How does a protein grip a surface that is oily in one place and charged in the next? Covering nonpolar side chains is usually rewarded, but covering a charge strips away its water, a cost that a suitable partner must repay. The site here, on restriction endonuclease subunit S from Alteromonadales, poses both problems: a helical stretch mixes leucines with glutamates, and polar loops lie nearby.

The target sequence, possibly a single domain of the protein, is: MQLANVVTIKNGRTFATGIKAHPEPTHKVVQLRDVDERSIDWDRLVDIRIETNRKVGTLEQDQILIVAKGPEKSAVYIDEPAFNNVVATQHFLVLTVNDKETLLPKFLYHYLSSGPIQAWLNGNAGGSYQSSLSKTSLSKLPFPSLSIEQQSLVLEGVESVETEVQLYATLIRARKQQLDQIFSELLKR

The binder is a nanobody of 121 residues, which starts as: EVQLVESGGGLVQAGGFLRLSCELRGSTFSQTLDAWFRQAPGKEREFVAGMLRGTFYAEFVKGRFTISRDNAKSTVYLQMSSLKPEDTAIYFCARFAVKRRGNRRETLEYWGRGTQVTVSS

In silico complex, binder last:
Amino acid sequence: MQLANVVTIKNGRTFATGIKAHPEPTHKVVQLRDVDERSIDWDRLVDIRIETNRKVGTLEQDQILIVAKGPEKSAVYIDEPAFNNVVATQHFLVLTVNDKETLLPKFLYHYLSSGPIQAWLNGNAGGSYQSSLSKTSLSKLPFPSLSIEQQSLVLEGVESVETEVQLYATLIRARKQQLDQIFSELLKR
Amino acid sequence: EVQLVESGGGLVQAGGFLRLSCELRGSTFSQTLDAWFRQAPGKEREFVAGMLRGTFYAEFVKGRFTISRDNAKSTVYLQMSSLKPEDTAIYFCARFAVKRRGNRRETLEYWGRGTQVTVSS
Repeated sequence: MQLANVVTIKNGRTFATGIKAHPEPTHKVVQLRDVDERSIDWDRLVDIRIETNRKVGTLEQDQILIVAKGPEKSAVYIDEPAFNNVVATQHFLVLTVNDKETLLPKFLYHYLSSGPIQAWLNGNAGGSYQSSLSKTSLSKLPFPSLSIEQQSLVLEGVESVETEVQLYATLIRARKQQLDQIFSELLKR
Repeated sequence: EVQLVESGGGLVQAGGFLRLSCELRGSTFSQTLDAWFRQAPGKEREFVAGMLRGTFYAEFVKGRFTISRDNAKSTVYLQMSSLKPEDTAIYFCARFAVKRRGNRRETLEYWGRGTQVTVSS
């Protein structure tokens, strides 16, 4: 099946005149620069004013942001938004799971972040120097039909592997510090 | 709360042996790197041995020390043999674990207070 069957995809908000801090703000904005290592720096968000009589779509828990422009289509999972009045710019696509009883948002996040899917996203982004992932292209992403139990099993495996990798990185760092010890001993000659 | 308690240090003659123990109290992590480090006078703390899925040793201890774990006792051991005066140091037990914090994974470090090993000639 396709991603659009299980997820609602929306474009981030366009700011025609740019993004400027406002003394009487109504919202905060997530820009590309505010995303680092798959997380949002909530304390760095610019306070802006949006004047409209229409409802403004804001970021909610369990949504996923995808960076739509640039060489990497990094995904960010919204675990717990620090504020309830945050919007994302047009540099992002915002994904909402249609039915959390059939699709775990964290499973979707890891699926989108996986190597094969990142390769797919970059191959379908379009453009030459600034490849851009459209809502239409993302809607066509192949998506597996898995039970909640199967999704949970995959998540447990992913979490275990990521934990193991981080512990090996810690071991590697400790082993490399021994090299510094060798040179420290040589300097004592 | 997580607490590491080392024991088994002391004074030993060169060529002798010691068994260090580290009781890991209050730990609930399913995946950990358990390790021994040492710090000799005037030197930086250095890795001695570690256990994750397998065992790993610093080059200077190859063949002389063995790390092991008894899960029923929540205890990690360092069996030391063929001890040399150069092995004189405070030996620290450490446990490293990973905790998810939003989208980031934080490495947690737990250290014991250390146990003195002194090897005389």

All structures here are computed, so every effect on binding is a prediction rather than a measurement. Numbering runs sequentially along each chain, not by an antibody scheme. Each step mutates the running best and is compared with it.

What happens when the binder takes p.Leu33Tyr in CDR1, p.Arg53Lys in CDR2 and p.Ala97Gly in CDR3 together? The modelled interface deteriorates sharply, and the nanobody can no longer be placed with confidence. Before the change, Leu33 nestles against the target's Leu167, Thr170 and Leu171, Arg53 forms a salt bridge with the target's Glu164, and Ala97 only grazes Leu167. Tyrosine may crowd the patch, lysine may pair less well, or glycine may loosen the loop; this step cannot separate them.

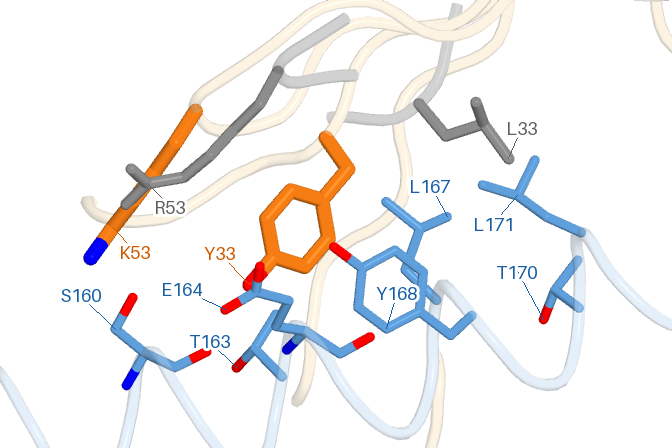
The sites of p.Leu33Tyr and p.Arg53Lys near target Glu164, Leu167 and Leu171, with old side chains in gray, new ones in orange and target residues in blue. The close-ups each come from a single predicted structure, whose polar contacts are dashed; the text follows the consensus of the predictions, so the two can differ.

What does p.Leu52Phe do in CDR2? Predicted binding is weaker. The leucine rests on the target's Leu167 and Tyr168, and the phenylalanine keeps both while reaching Glu164. However, the binder's Leu33 loses touch with Leu167, which suggests that the larger ring gains its reach at a neighbor's expense.

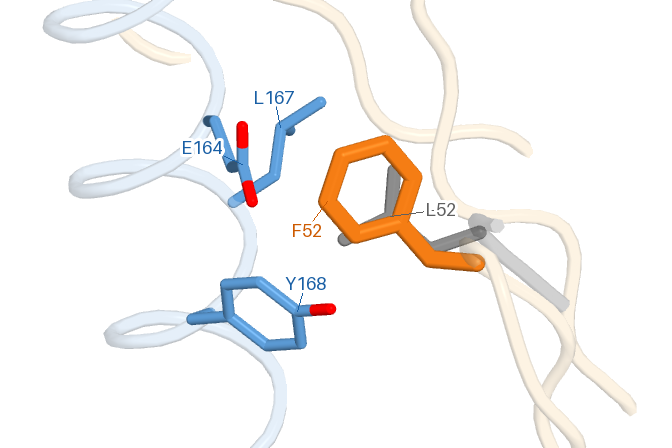
The p.Leu52Phe mutation with target Glu164, Leu167 and Tyr168.

How does the reverse exchange, p.Phe96Leu, fare in CDR3? It is strongly disfavored by the calculation. Phe96 lies against the target's Thr170, and with leucine no reliable complex emerges. That modest contact hardly explains so large an effect, so the ring may also support the shape of the binder's own loop.

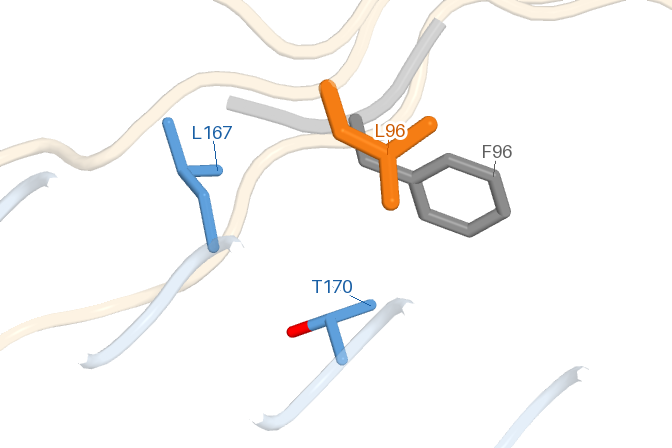
The site of p.Phe96Leu beside target Leu167 and Thr170.

Further along CDR3, what comes of p.Asn103Asp? Predicted binding is essentially unchanged, and the starting design remains the running best. The asparagine touches the target's Arg38 and Tyr77 and hydrogen-bonds to their backbone, whereas aspartate only brushes these residues and their neighbors. Aspartate lacks the amide hydrogens to donate, but those bonds apparently contribute little.

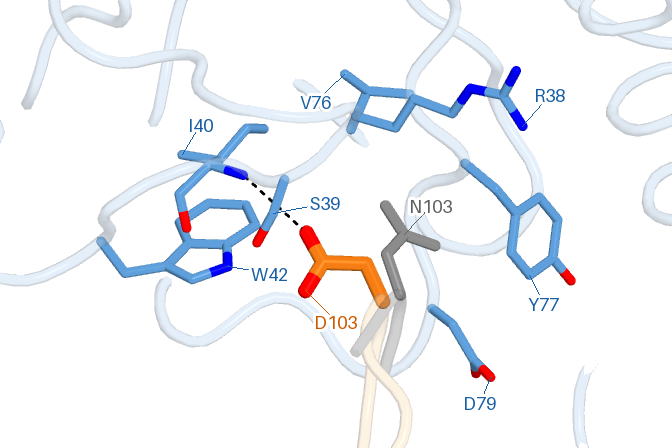
The p.Asn103Asp mutation among target Arg38, Ser39, Tyr77 and Asp79.

What about p.Phe96Tyr, which adds a hydroxyl to the ring? The design is inferior by the score, though less drastically than with leucine. Tyr96 still meets the target's Thr170, but other contacts lapse: binder Gln31 no longer packs against target Ser160, Phe47 leaves target Ala174, and Tyr57 loses its backbone hydrogen bond to target Arg175. The hydroxyl may shift how the whole binder sits. Together, the two variants suggest that this position suits an unadorned aromatic ring.

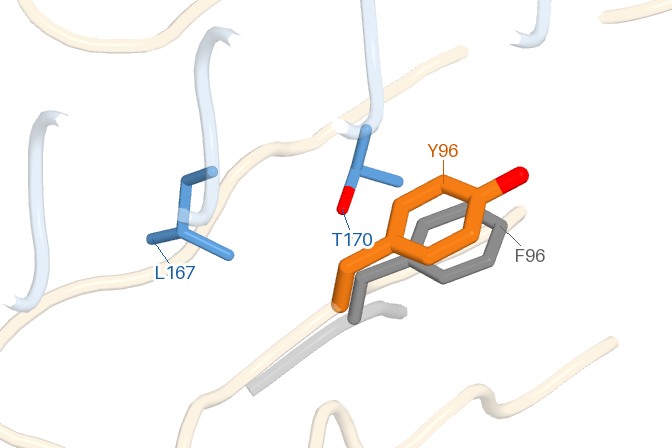
The p.Phe96Tyr mutation with target Leu167 and Thr170.

What follows if p.Phe56Tyr and p.Tyr57Arg in CDR2 are combined with p.Asn103Asp? The combination is predicted to weaken binding greatly, leaving the binder's position uncertain. Lost from view are the contacts of Phe56 with the target's Tyr168 and Leu171, the bond from Tyr57 to Arg175, and the bonds made by Asn103. Since the aspartate is tolerated alone, suspicion falls on the CDR2 pair, without singling out either.

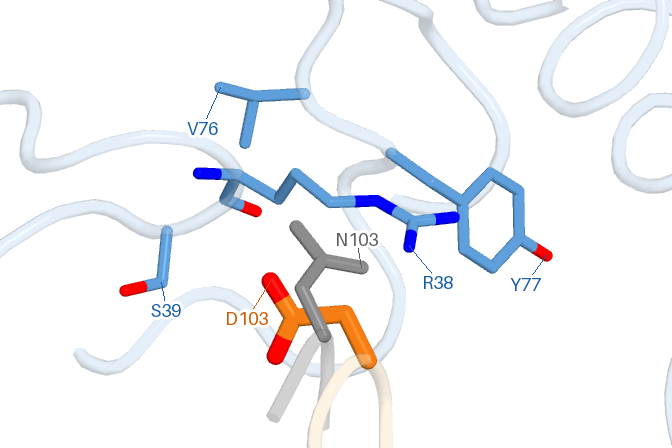
The site of p.Asn103Asp, one mutation of this combination, near target Arg38, Ser39, Val76 and Tyr77.

And what does p.Tyr57Met do on its own? The modelled interface deteriorates severely, with no trustworthy docking. Tyr57 bonds to the target's Arg175 through its backbone, which methionine also has, so the contacts do not explain the loss. Perhaps the ring holds that backbone in position, a role that arginine in the previous step might equally fail to fill.

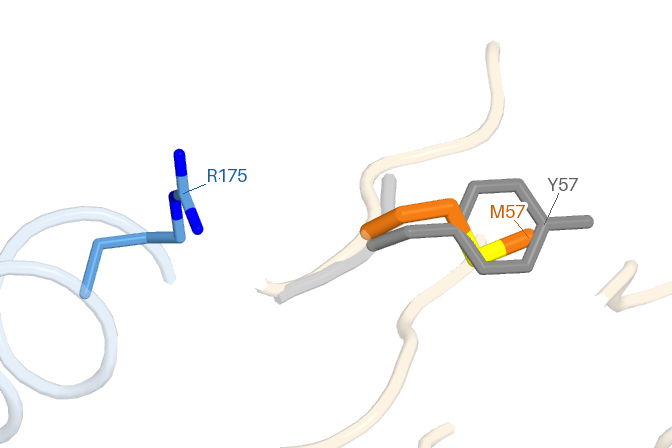
The site of p.Tyr57Met beside target Arg175.

Does it matter if CDR3 swaps one positive residue for another, with p.Arg104Lys? The calculation finds little to choose between them. Neither side chain holds a lasting contact with the target and the charge is preserved, so there is presumably little to gain or lose. The starting design stays in place.

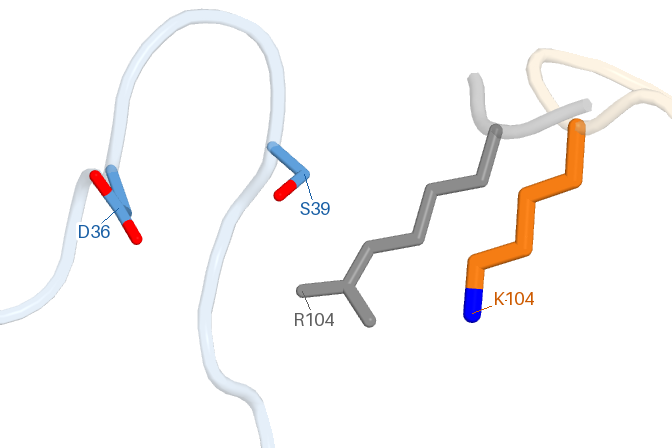
The p.Arg104Lys mutation near target Asp36 and Ser39.

How does CDR3 respond to p.Val98Ile, p.Gly102Arg and p.Arg105Tyr at once? The modelled interface improves, and all three enter the running best. Ile98 covers the target's Thr163, Gln166 and Leu167 as valine did, with slightly more nonpolar bulk. Where Gly102 skimmed the target's Asp79, Arg102 bonds to it through the backbone and leans on Glu80. Tyr105 gives up arginine's salt bridge to the target's Glu162 and backbone bond to Gln166, instead hydrogen-bonding to Glu162 and lying against both.

Nearby, binder Asn103 gains a backbone bond to target Asp79 and Arg104 reaches target Ser39, while Thr107 loses its bond to Gln166. A closer fit to the target's loops may be the benefit, but no single mutation can be credited.

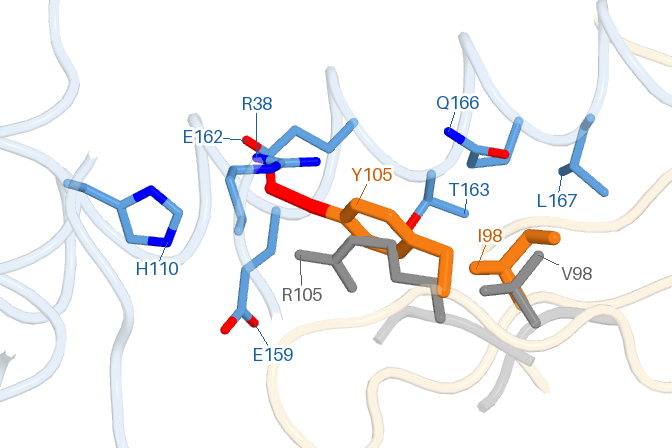
The p.Arg105Tyr and p.Val98Ile mutations with target Glu162, Thr163, Gln166 and Leu167.

What is the effect of removing a negative charge from CDR2 with p.Glu59Gln? The design is about level by the score, and the mutation is not kept. Glu59 makes only glancing contact with the target's Arg175 and Gln178, and glutamine makes none that persists. Binder Asn103 also stops packing against target Arg38, at no evident cost. Position 59 seems peripheral.

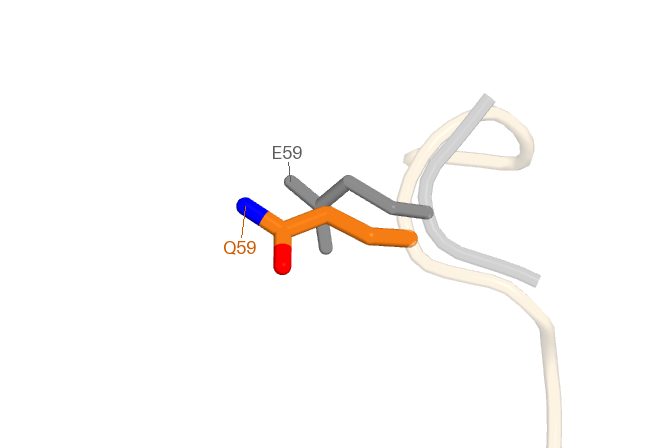
The p.Glu59Gln mutation, with no target residue close enough to be drawn.

Where does p.Phe56His lead? Predicted binding is stronger, and histidine joins the running best. Phenylalanine touches the target's Tyr168 and Leu171; histidine keeps only Leu171, while the binder's distant Arg100 gains packing against target Glu159. A smaller, more polar ring may sit more comfortably here, though the contacts alone do not account for the gain.

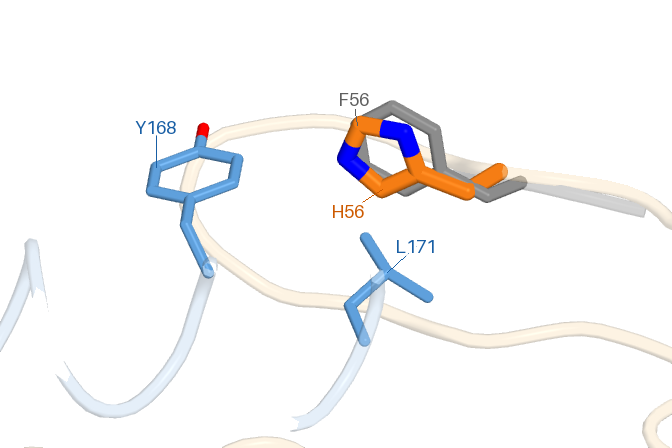
The p.Phe56His mutation beside target Tyr168 and Leu171.

What happens when a CDR3 side chain is shortened by p.Asn103Ser? The calculation is largely indifferent, and asparagine stays. By now Asn103 bonds to the target's Tyr109 and the backbone of Arg38; serine instead touches Ser39 and bonds with Tyr77 and Asp79. Binder Glu44, Arg102 and Arg104 gain hydrogen bonds to target Gln181, Trp42 and Ile40, respectively, but Arg100 loses its salt bridges to target Glu159 and Glu162. Gains and losses appear to cancel.

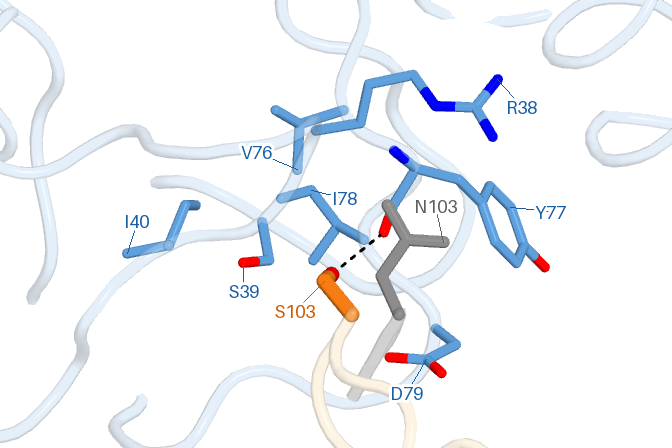
The p.Asn103Ser mutation among target Arg38, Ser39, Tyr77 and Asp79.

How does the same loop take p.Arg100Pro? The mutation is predicted to weaken binding. Arg100 pairs with the target's Glu159 and Glu162, whereas proline finds no stable partner, and binder Arg102 slips off target Ala82. The likely cost is the loss of a positive charge beside these glutamates, perhaps compounded by proline's restricted backbone.

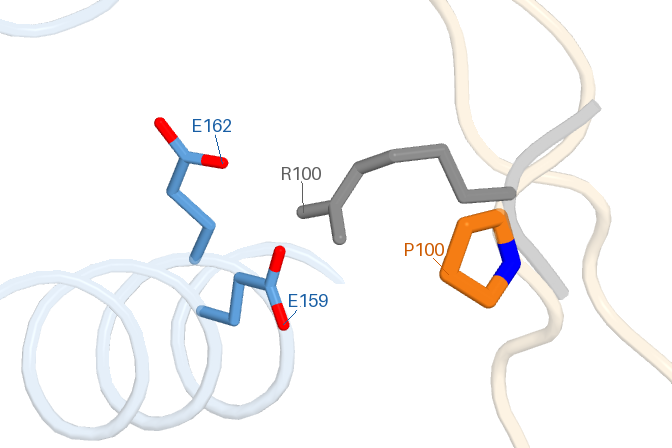
The p.Arg100Pro mutation near target Glu159 and Glu162.

What does removing a hydroxyl with p.Tyr105Phe bring? It is favored by the calculation and passes into the running best. The ring still lies across the target's Glu162 and Gln166, although the hydrogen bond to Glu162 disappears and binder Arg100 loses its salt bridge to Glu159. The ring's packing seems to be what counts, and the hydroxyl's bond may not have repaid the cost of shedding water.

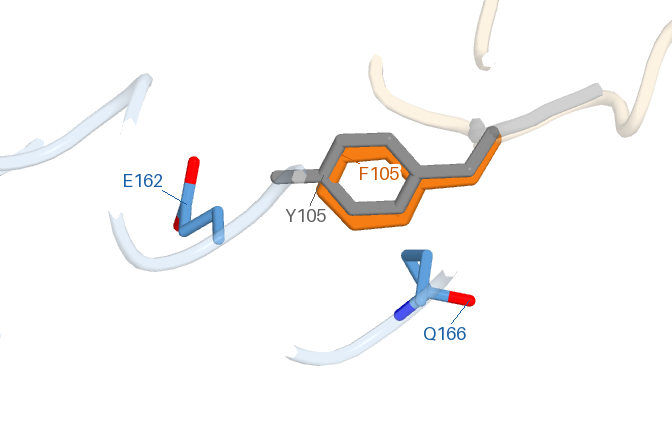
The p.Tyr105Phe mutation with target Glu162 and Gln166.

What if an aromatic residue goes in nearby, with p.Arg100Tyr? Predicted binding weakens. Arginine forms a salt bridge with the target's Glu162 and hydrogen-bonds to Thr163 and the backbone of Glu159; tyrosine abandons these for the target's Arg38. Elsewhere, binder Arg45 and Asn103 gain contacts with target Gln177 and Ser39, but Leu33, Arg102 and Asn103 lose theirs with target Leu167, Glu80 and Tyr109. As with proline, an uncharged residue appears to serve this acidic patch poorly.

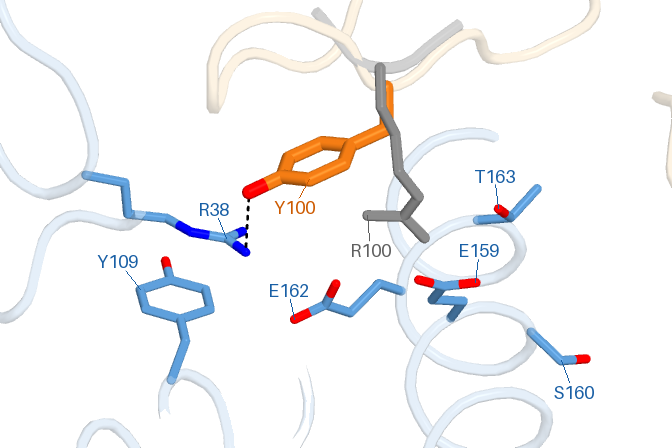
The p.Arg100Tyr mutation with target Arg38, Glu159, Glu162 and Thr163.

How does a polar amide compare with the ring, in p.Phe105Gln? The design is far inferior by the score. Glutamine restores a hydrogen bond to the target's Glu162 and still touches Gln166, but no longer packs against Glu162. The salt bridge to target Glu80 passes from binder Arg101 to Arg102, which loses its bond to that residue's backbone and its contact with Ala82. Again, a broad ring appears to be worth more here than a hydrogen bond.

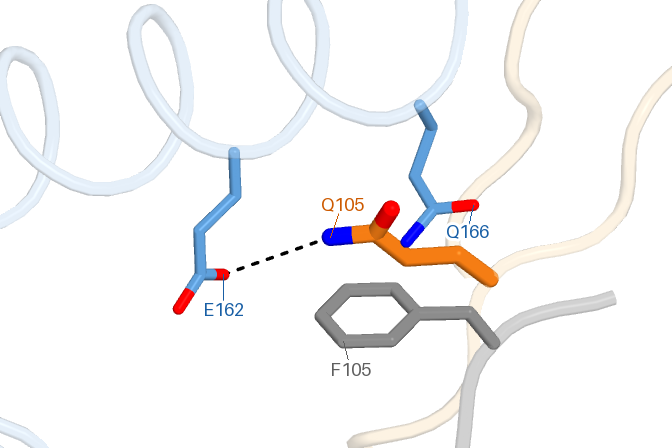
The p.Phe105Gln mutation with target Glu162 and Gln166.

The best design overall therefore carries p.Phe56His, p.Val98Ile, p.Gly102Arg and p.Arg105Phe. Its predicted binding is far stronger than that of the starting design, although the modelled interface is only moderately confident.

Its sequence is: EVQLVESGGGLVQAGGFLRLSCELRGSTFSQTLDAWFRQAPGKEREFVAGMLRGTHYAEFVKGRFTISRDNAKSTVYLQMSSLKPEDTAIYFCARFAIKRRRNRFETLEYWGRGTQVTVSS

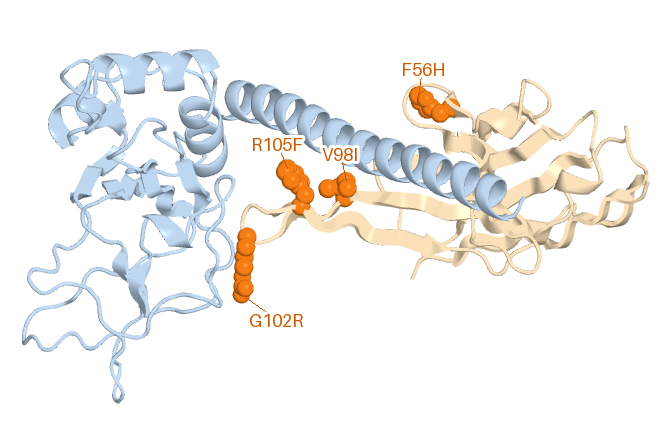
The whole final complex, with the target in pale blue, the binder in pale orange and the side chains that differ from the start as orange spheres.

So what does this target want from a binder? The predictions favor nonpolar cover along its helical face, from Thr163 to Ala174, supplied by the binder's Leu33, Leu52, Phe96 and Ile98 and the framework's Phe37 and Phe47. They favor histidine over phenylalanine at binder position 56, tyrosine at 57, and phenylalanine at 105, across the target's Glu162 and Gln166. Around the target's acidic groups they favor positive charge, most clearly Arg100 beside Glu159 and Glu162. Arg53 at target Glu164, and Arg101 and Arg102 at target Glu80, fit that pattern, though none is tested alone.

Binder positions 59, 103 and 104 tolerate the modest changes tried. What the predictions advise against is extra bulk at 52, replacing the rings at 57 and 96, removing the charge at 100, and giving up aromatic packing at 105 for the sake of a hydrogen bond.